User: The target is sporulation protein YqfC from Eubacteriales.

Target sequence: MNKAETARSLGLPKDVVFGMPVINITGDMQVVVQNFKSIVSYETTEVRLTTKKGCVGIKGKCLEIEYLDDDQIQIKGIICLVEYENHNRQK

Starting binder: SRRRKREFAQLIFVFLQVFNRYRDELPEEELKRVVTEALVEYARENGIDEDFARRTAALTIRINFN

Backbone model:
Amino acid sequence: MNKAETARSLGLPKDVVFGMPVINITGDMQVVVQNFKSIVSYETTEVRLTTKKGCVGIKGKCLEIEYLDDDQIQIKGIICLVEYENHNRQK
Amino acid sequence: SRRRKREFAQLIFVFLQVFNRYRDELPEEELKRVVTEALVEYARENGIDEDFARRTAALTIRINFN
């Protein structure tokens, strides 16, 4: 069974489902980002990440990484701003 | 524990400082070595377990270098 037949028998292409960044915000206390690519910066006032669709910026106070693996990052602290810059714009 | 999470945050911060400082100056394999050595040295200077620092370096290398 080739890959095309396997993907069809399982229904949805997994790459489409797993390719999108998922951002979950719990009040002003926690942000979880799934399907990110890399960490750009990590400071007590700002965490920046890359994704396939753009950059995620998390700004606040006393920010710290609660959990980190290949698939997700969980950030705890006082969350002031979560921004998502979709695609790199020219100037 | 709160101490271990704090140590983890400190190691990640050191990793990114070194990574961003040298990413345009060193080849990838040398950069991996330099960031790992920086984390281990930071751990020694700050009473952080060396094996923990090496595992943290391996994780962040896997993430940021692909």

All structures and outcomes here are computed predictions, not laboratory measurements.

What does p.Ile12Ala do in the binder's first helix?

Advisor: Predicted binding is weaker. Ile12 rests against the target's Tyr42, and with alanine the complex cannot be placed reliably. A lone methyl group probably covers too little of that aromatic side chain.

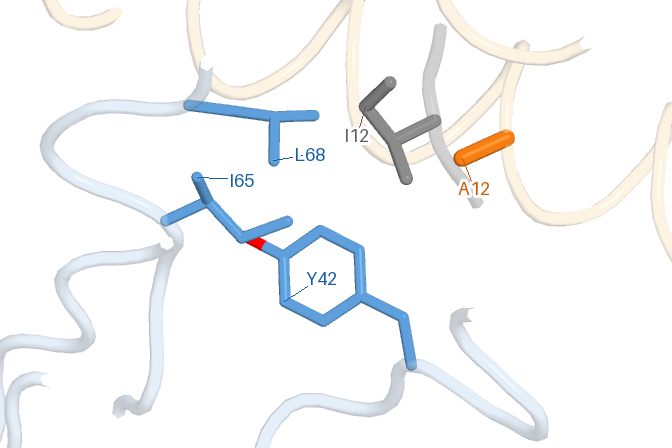
Close-up of p.Ile12Ala near target Tyr42, Ile65 and Leu68, with the old side chain gray, the new one orange and target residues blue. Only one of the repeated predictions is pictured each time, with dashes for its possible hydrogen bonds; a bond that most other predictions lack is treated as absent in the text.

User: What about p.Ala9Tyr, one turn earlier?

Advisor: This mutant underperforms in silico. Ala9 also lies against the target's Tyr42, and the substitution leaves the binding arrangement uncertain. There may be no room for a ring here.

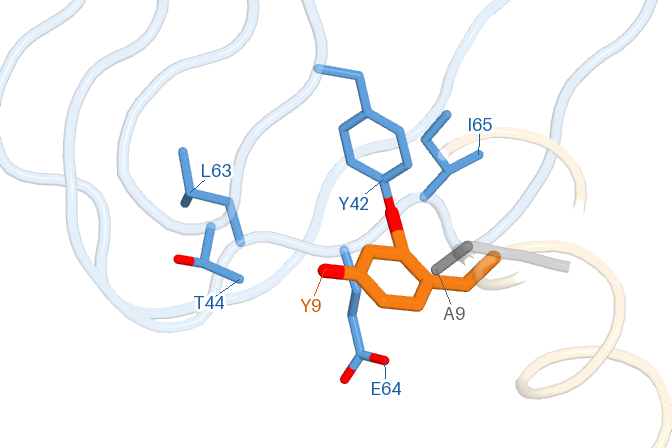
The p.Ala9Tyr site with target Tyr42, Glu64 and Ile65.

User: How does p.Leu16Ala fare, further along that helix?

Advisor: It is expected to hurt. Leu16 spans Ile39, Ser41 and Tyr42 on a target strand, whereas the mutant has no dependable docked structure. Shortening the side chain likely sacrifices hydrophobic contact.

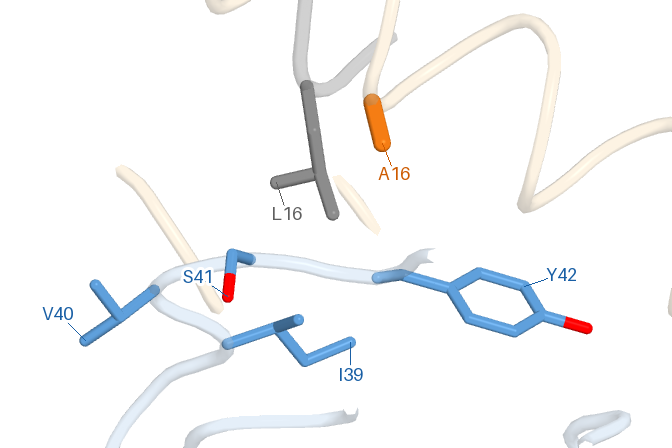
The p.Leu16Ala substitution beside target Ile39, Ser41 and Tyr42.

User: And p.Ile12Glu?

Advisor: The predicted effect is negative. A charged side chain replaces the nonpolar one that meets target Tyr42, and no trustworthy complex emerges. Together with the alanine result, this suggests that position 12 needs hydrophobic bulk.

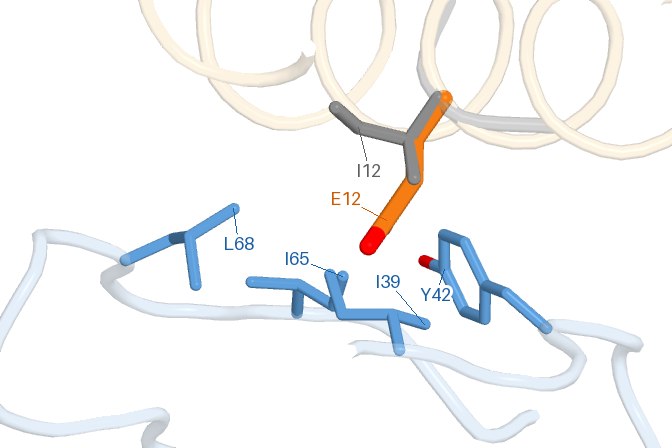
The p.Ile12Glu mutant overlaid on the earlier design's pose, with target Ile39, Tyr42, Ile65 and Leu68.

User: What happens with p.Ala9Trp?

Advisor: It underperforms the baseline in silico. As with tyrosine, a large aromatic group replaces the methyl touching target Tyr42, and the binder's placement becomes uncertain. Crowding is again a plausible cause.

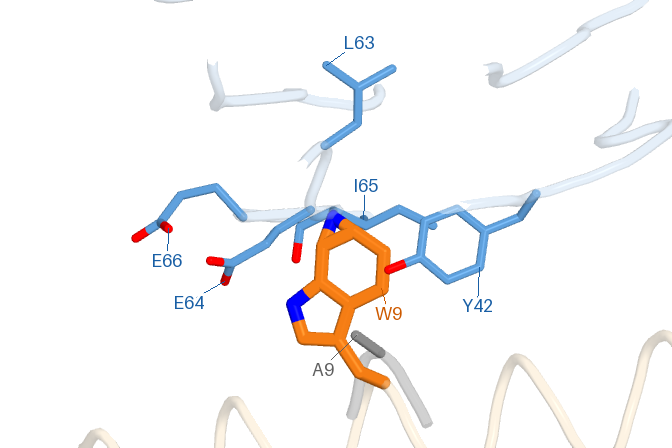
View of p.Ala9Trp with target Tyr42, Ile65 and Glu66.

User: What does p.Lys5Leu do, near the start of the helix?

Advisor: It weakens predicted binding. Lys5 lies along the target's Glu66 and forms a salt bridge with it. Leucine cannot pair with that charge, which may be why the mutant lacks a convincing bound position.

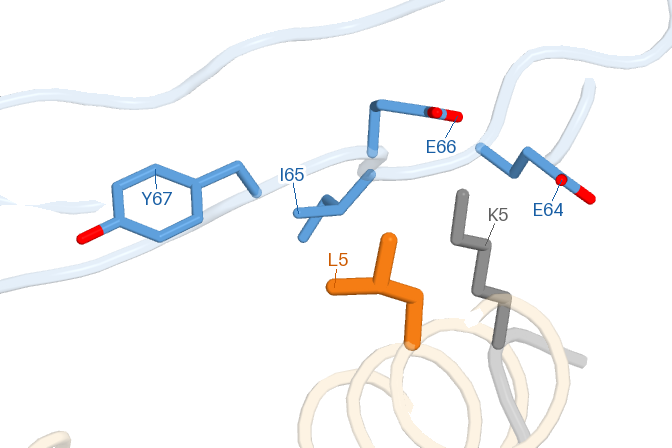
The p.Lys5Leu site near target Glu64, Glu66 and Tyr67.

User: How about p.Ala9Ser?

Advisor: The predicted effect is positive, and this mutant becomes the baseline. Where alanine only touches target Tyr42, serine hydrogen-bonds to it, apparently supplying a polar partner small enough to fit. Elsewhere, binder Phe8 gains contact with target Glu66 and Tyr67, and binder Phe13 with Tyr42, while binder Leu16 loses touch with target Ser41.

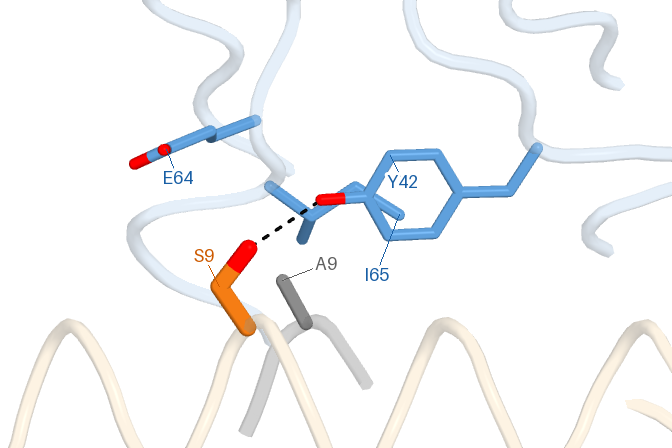
Close-up of p.Ala9Ser with target Tyr42, Glu64 and Ile65.

User: With Ser9 in place, what does p.Ile12Ala do?

Advisor: Predicted binding is much weaker than the baseline's. Removing the isoleucine that sits on target Tyr42 again leaves no reliable complex, so Ser9 does not seem to compensate for the missing bulk.

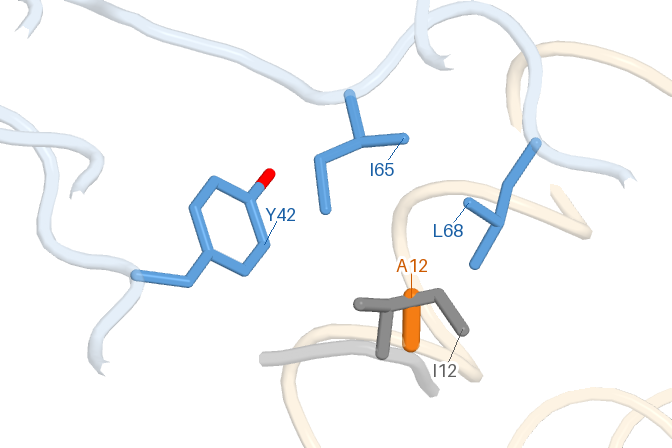
The p.Ile12Ala substitution with target Tyr42, Ile65 and Leu68.

User: And p.Leu16Ile?

Advisor: It outperforms in silico and is carried forward alongside Ser9. In the baseline, Leu16 touches target Ile39 and Tyr42; isoleucine keeps both and recovers Ser41. It preserves the nonpolar volume that alanine lacks, and its branching nearer the backbone may suit this strand better.

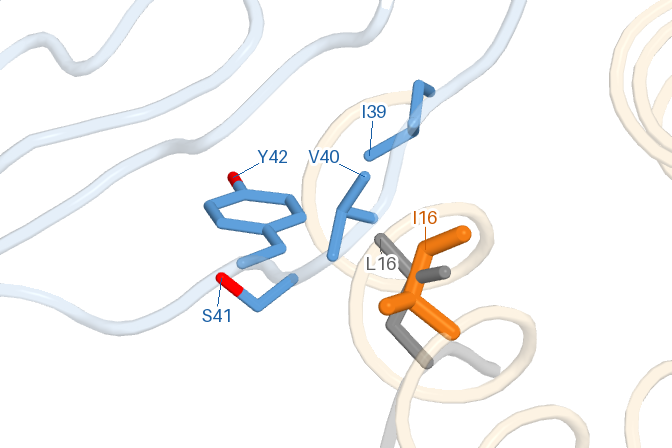
View of p.Leu16Ile against target Ile39, Ser41 and Tyr42.

User: Moving to the binder's third helix, what about p.Arg62Phe?

Advisor: This substitution is expected to hurt. Arg62 forms a salt bridge with Asp70 in a target loop. Phenylalanine still touches that aspartate, but an uncharged ring is probably a poor partner for a carboxylate.

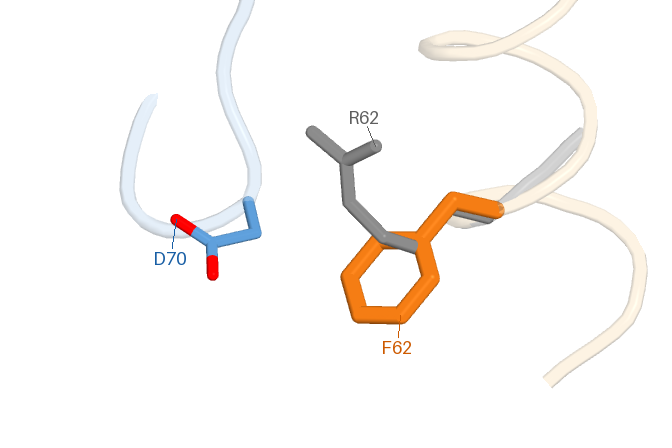
The p.Arg62Phe site beside target Asp70.

User: How does p.Asn64Phe compare?

Advisor: Its predicted effect is strongly negative. In the baseline, Asn64 contacts target Ser38 and Ile39 and hydrogen-bonds to the Ile39 backbone. With phenylalanine, the docking becomes unreliable, perhaps because the ring adds bulk and cannot make that bond.

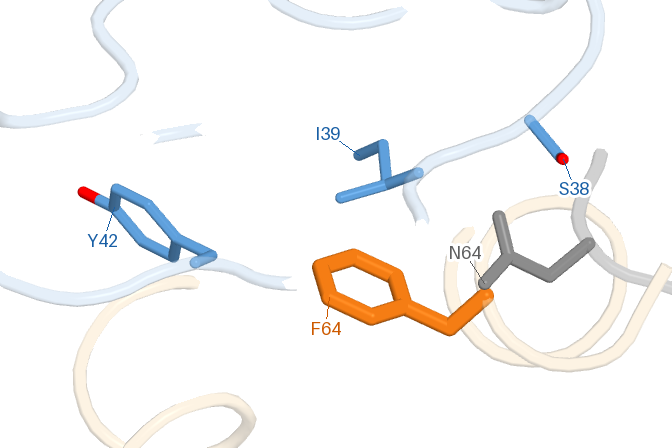
Close-up of p.Asn64Phe with target Ser38, Ile39 and Tyr42.

User: What about p.Leu59Arg, in the same helix?

Advisor: Predicted binding is weaker. Leu59 nestles against target Leu68 and Asp69, while arginine instead hydrogen-bonds to the Leu68 backbone. Despite the acidic residues nearby, it forms no salt bridge, and the new bond seemingly fails to repay the lost packing.

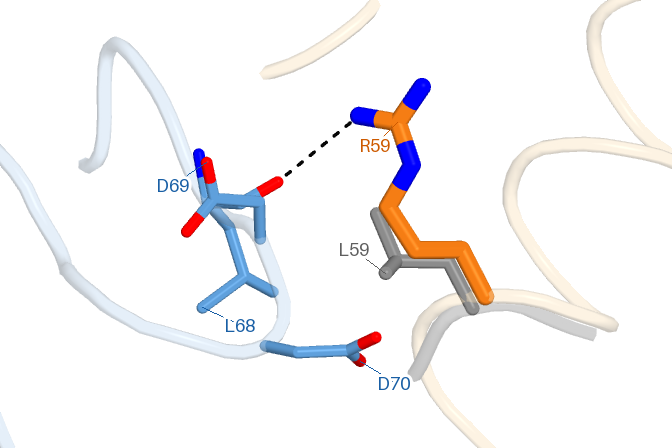
The p.Leu59Arg substitution near target Leu68, Asp69 and Asp70.

User: Back in the first helix, what does p.Phe8Tyr do?

Advisor: It underperforms by a wide margin in silico. Phe8 lies across target Glu66, Tyr67 and Leu68. Tyrosine loses Glu66, keeps the other two and adds a hydrogen bond to the Leu68 backbone, while binder Ile12 picks up target Ile65. These contacts do not explain so large a drop, though burying the hydroxyl could be costly.

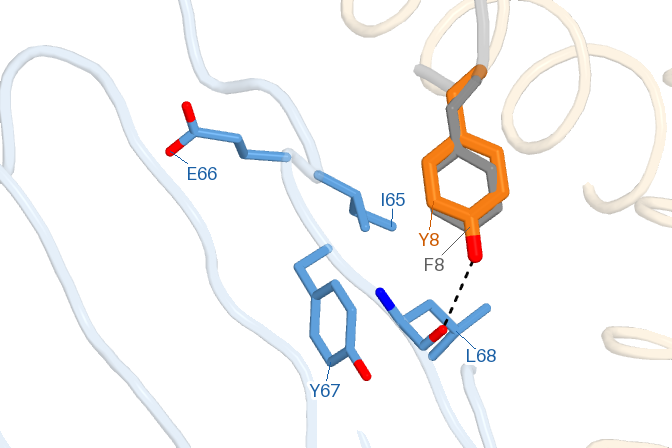
View of p.Phe8Tyr with target Glu66, Tyr67 and Leu68.

User: And p.Ser9Asn?

Advisor: The predicted effect is negative. Asparagine keeps serine's hydrogen bond to target Tyr42, touches target Ile65 and bonds to its backbone. Binder Ile12 also reaches Ile65. However, binder Phe8 loses target Glu66 and Tyr67, and binder Gln17 loses a hydrogen bond to the Tyr42 backbone. The larger side chain may shift the helix, consistent with the limited room suggested by tyrosine and tryptophan.

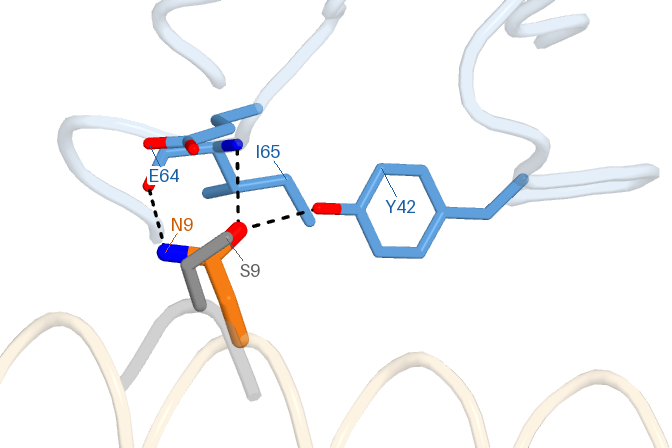
The p.Ser9Asn site with target Tyr42, Glu64 and Ile65.

User: How does p.Asn64Gln fare in the third helix?

Advisor: It is expected to help, and it joins Ser9 and Ile16 in the baseline. Glutamine retains asparagine's packing and backbone hydrogen bond with target Ile39, but gives up the contact with Ser38. Unlike phenylalanine it keeps an amide, and its extra reach might improve the bond's geometry, although the contacts alone do not account for the gain.

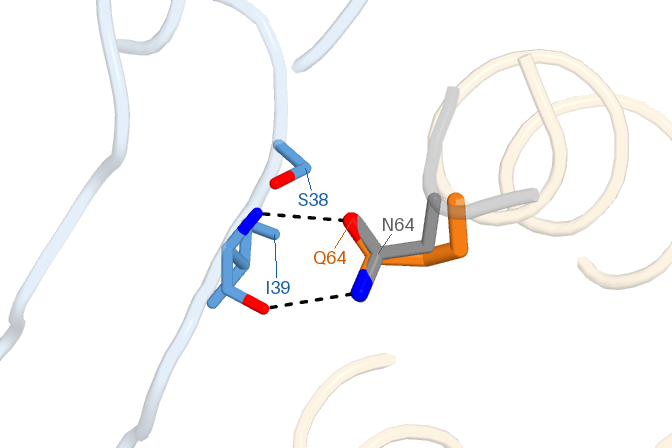
Close-up of p.Asn64Gln beside target Ser38 and Ile39.

User: What does p.Thr60Leu do in that helix?

Advisor: Predicted binding is essentially unchanged, so the baseline keeps Thr60. Threonine only grazes target Leu68, whereas leucine settles against it, as does binder Leu59. Meanwhile, binder Phe8 loses target Glu66 and binder Ile63 loses target Asp69. The gains and losses may simply cancel.

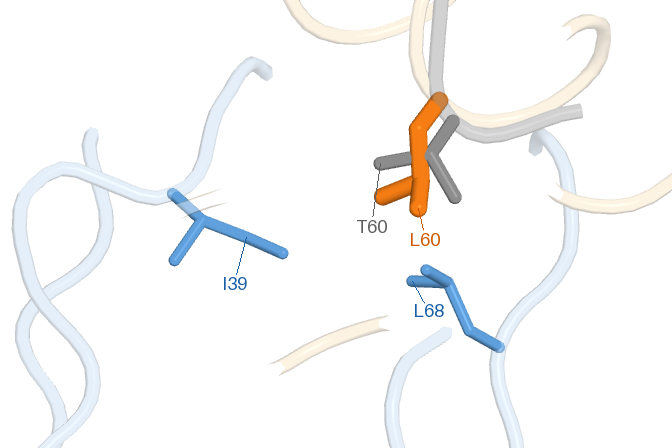
The p.Thr60Leu substitution with target Ile39 and Leu68.

User: Which design comes out best overall?

Advisor: The one combining p.Ala9Ser, p.Leu16Ile and p.Asn64Gln. Its predicted binding is much stronger than the starting binder's, and its interface is modelled with confidence.

Final sequence: SRRRKREFSQLIFVFIQVFNRYRDELPEEELKRVVTEALVEYARENGIDEDFARRTAALTIRIQFN

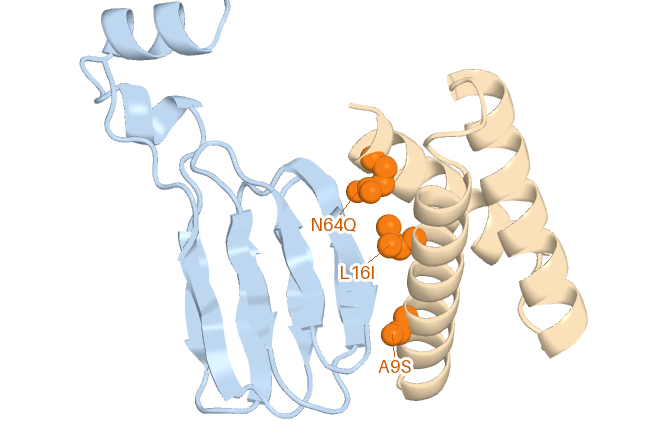
The whole final complex, with the target pale blue, the binder pale orange and side chains that differ from the start as orange spheres.

User: What does this target want from a binder?

Advisor: The predictions favor a hydrophobic center on the target's Ile39, Tyr42 and Leu68. From the binder's first helix, Ile12 covers Tyr42 and Leu68, Ile16 spans Ile39, Ser41 and Tyr42, and Phe8 lies over Glu66, Tyr67 and Leu68. Positions 12 and 16 appear to need substantial aliphatic side chains, and position 8 a ring without a hydroxyl. In the third helix, position 59 prefers leucine to arginine, while position 60 tolerates threonine or leucine.

Polar groups are favored where they fit closely: a small hydroxyl at binder position 9 for target Tyr42, and an amide at position 64, preferably glutamine, for the target's Ile39 backbone. Positive charges at binder positions 5 and 62 pair with target Glu66 and Asp70.

Other binder residues contribute contacts but are not varied here. Phe13 touches target Tyr42, Ile63 meets target Phe36, Leu68 and Asp69, and Gln17 and Asn20 bond to the target backbone at Tyr42 and Val40, respectively.

The predictions argue against alanine at binder positions 12 or 16, glutamate at 12, side chains larger than serine at 9, phenylalanine at 64, and giving up either salt bridge. An extra hydrogen bond is no guarantee of stronger predicted binding, as the binder's Tyr8, Asn9 and Arg59 mutants show.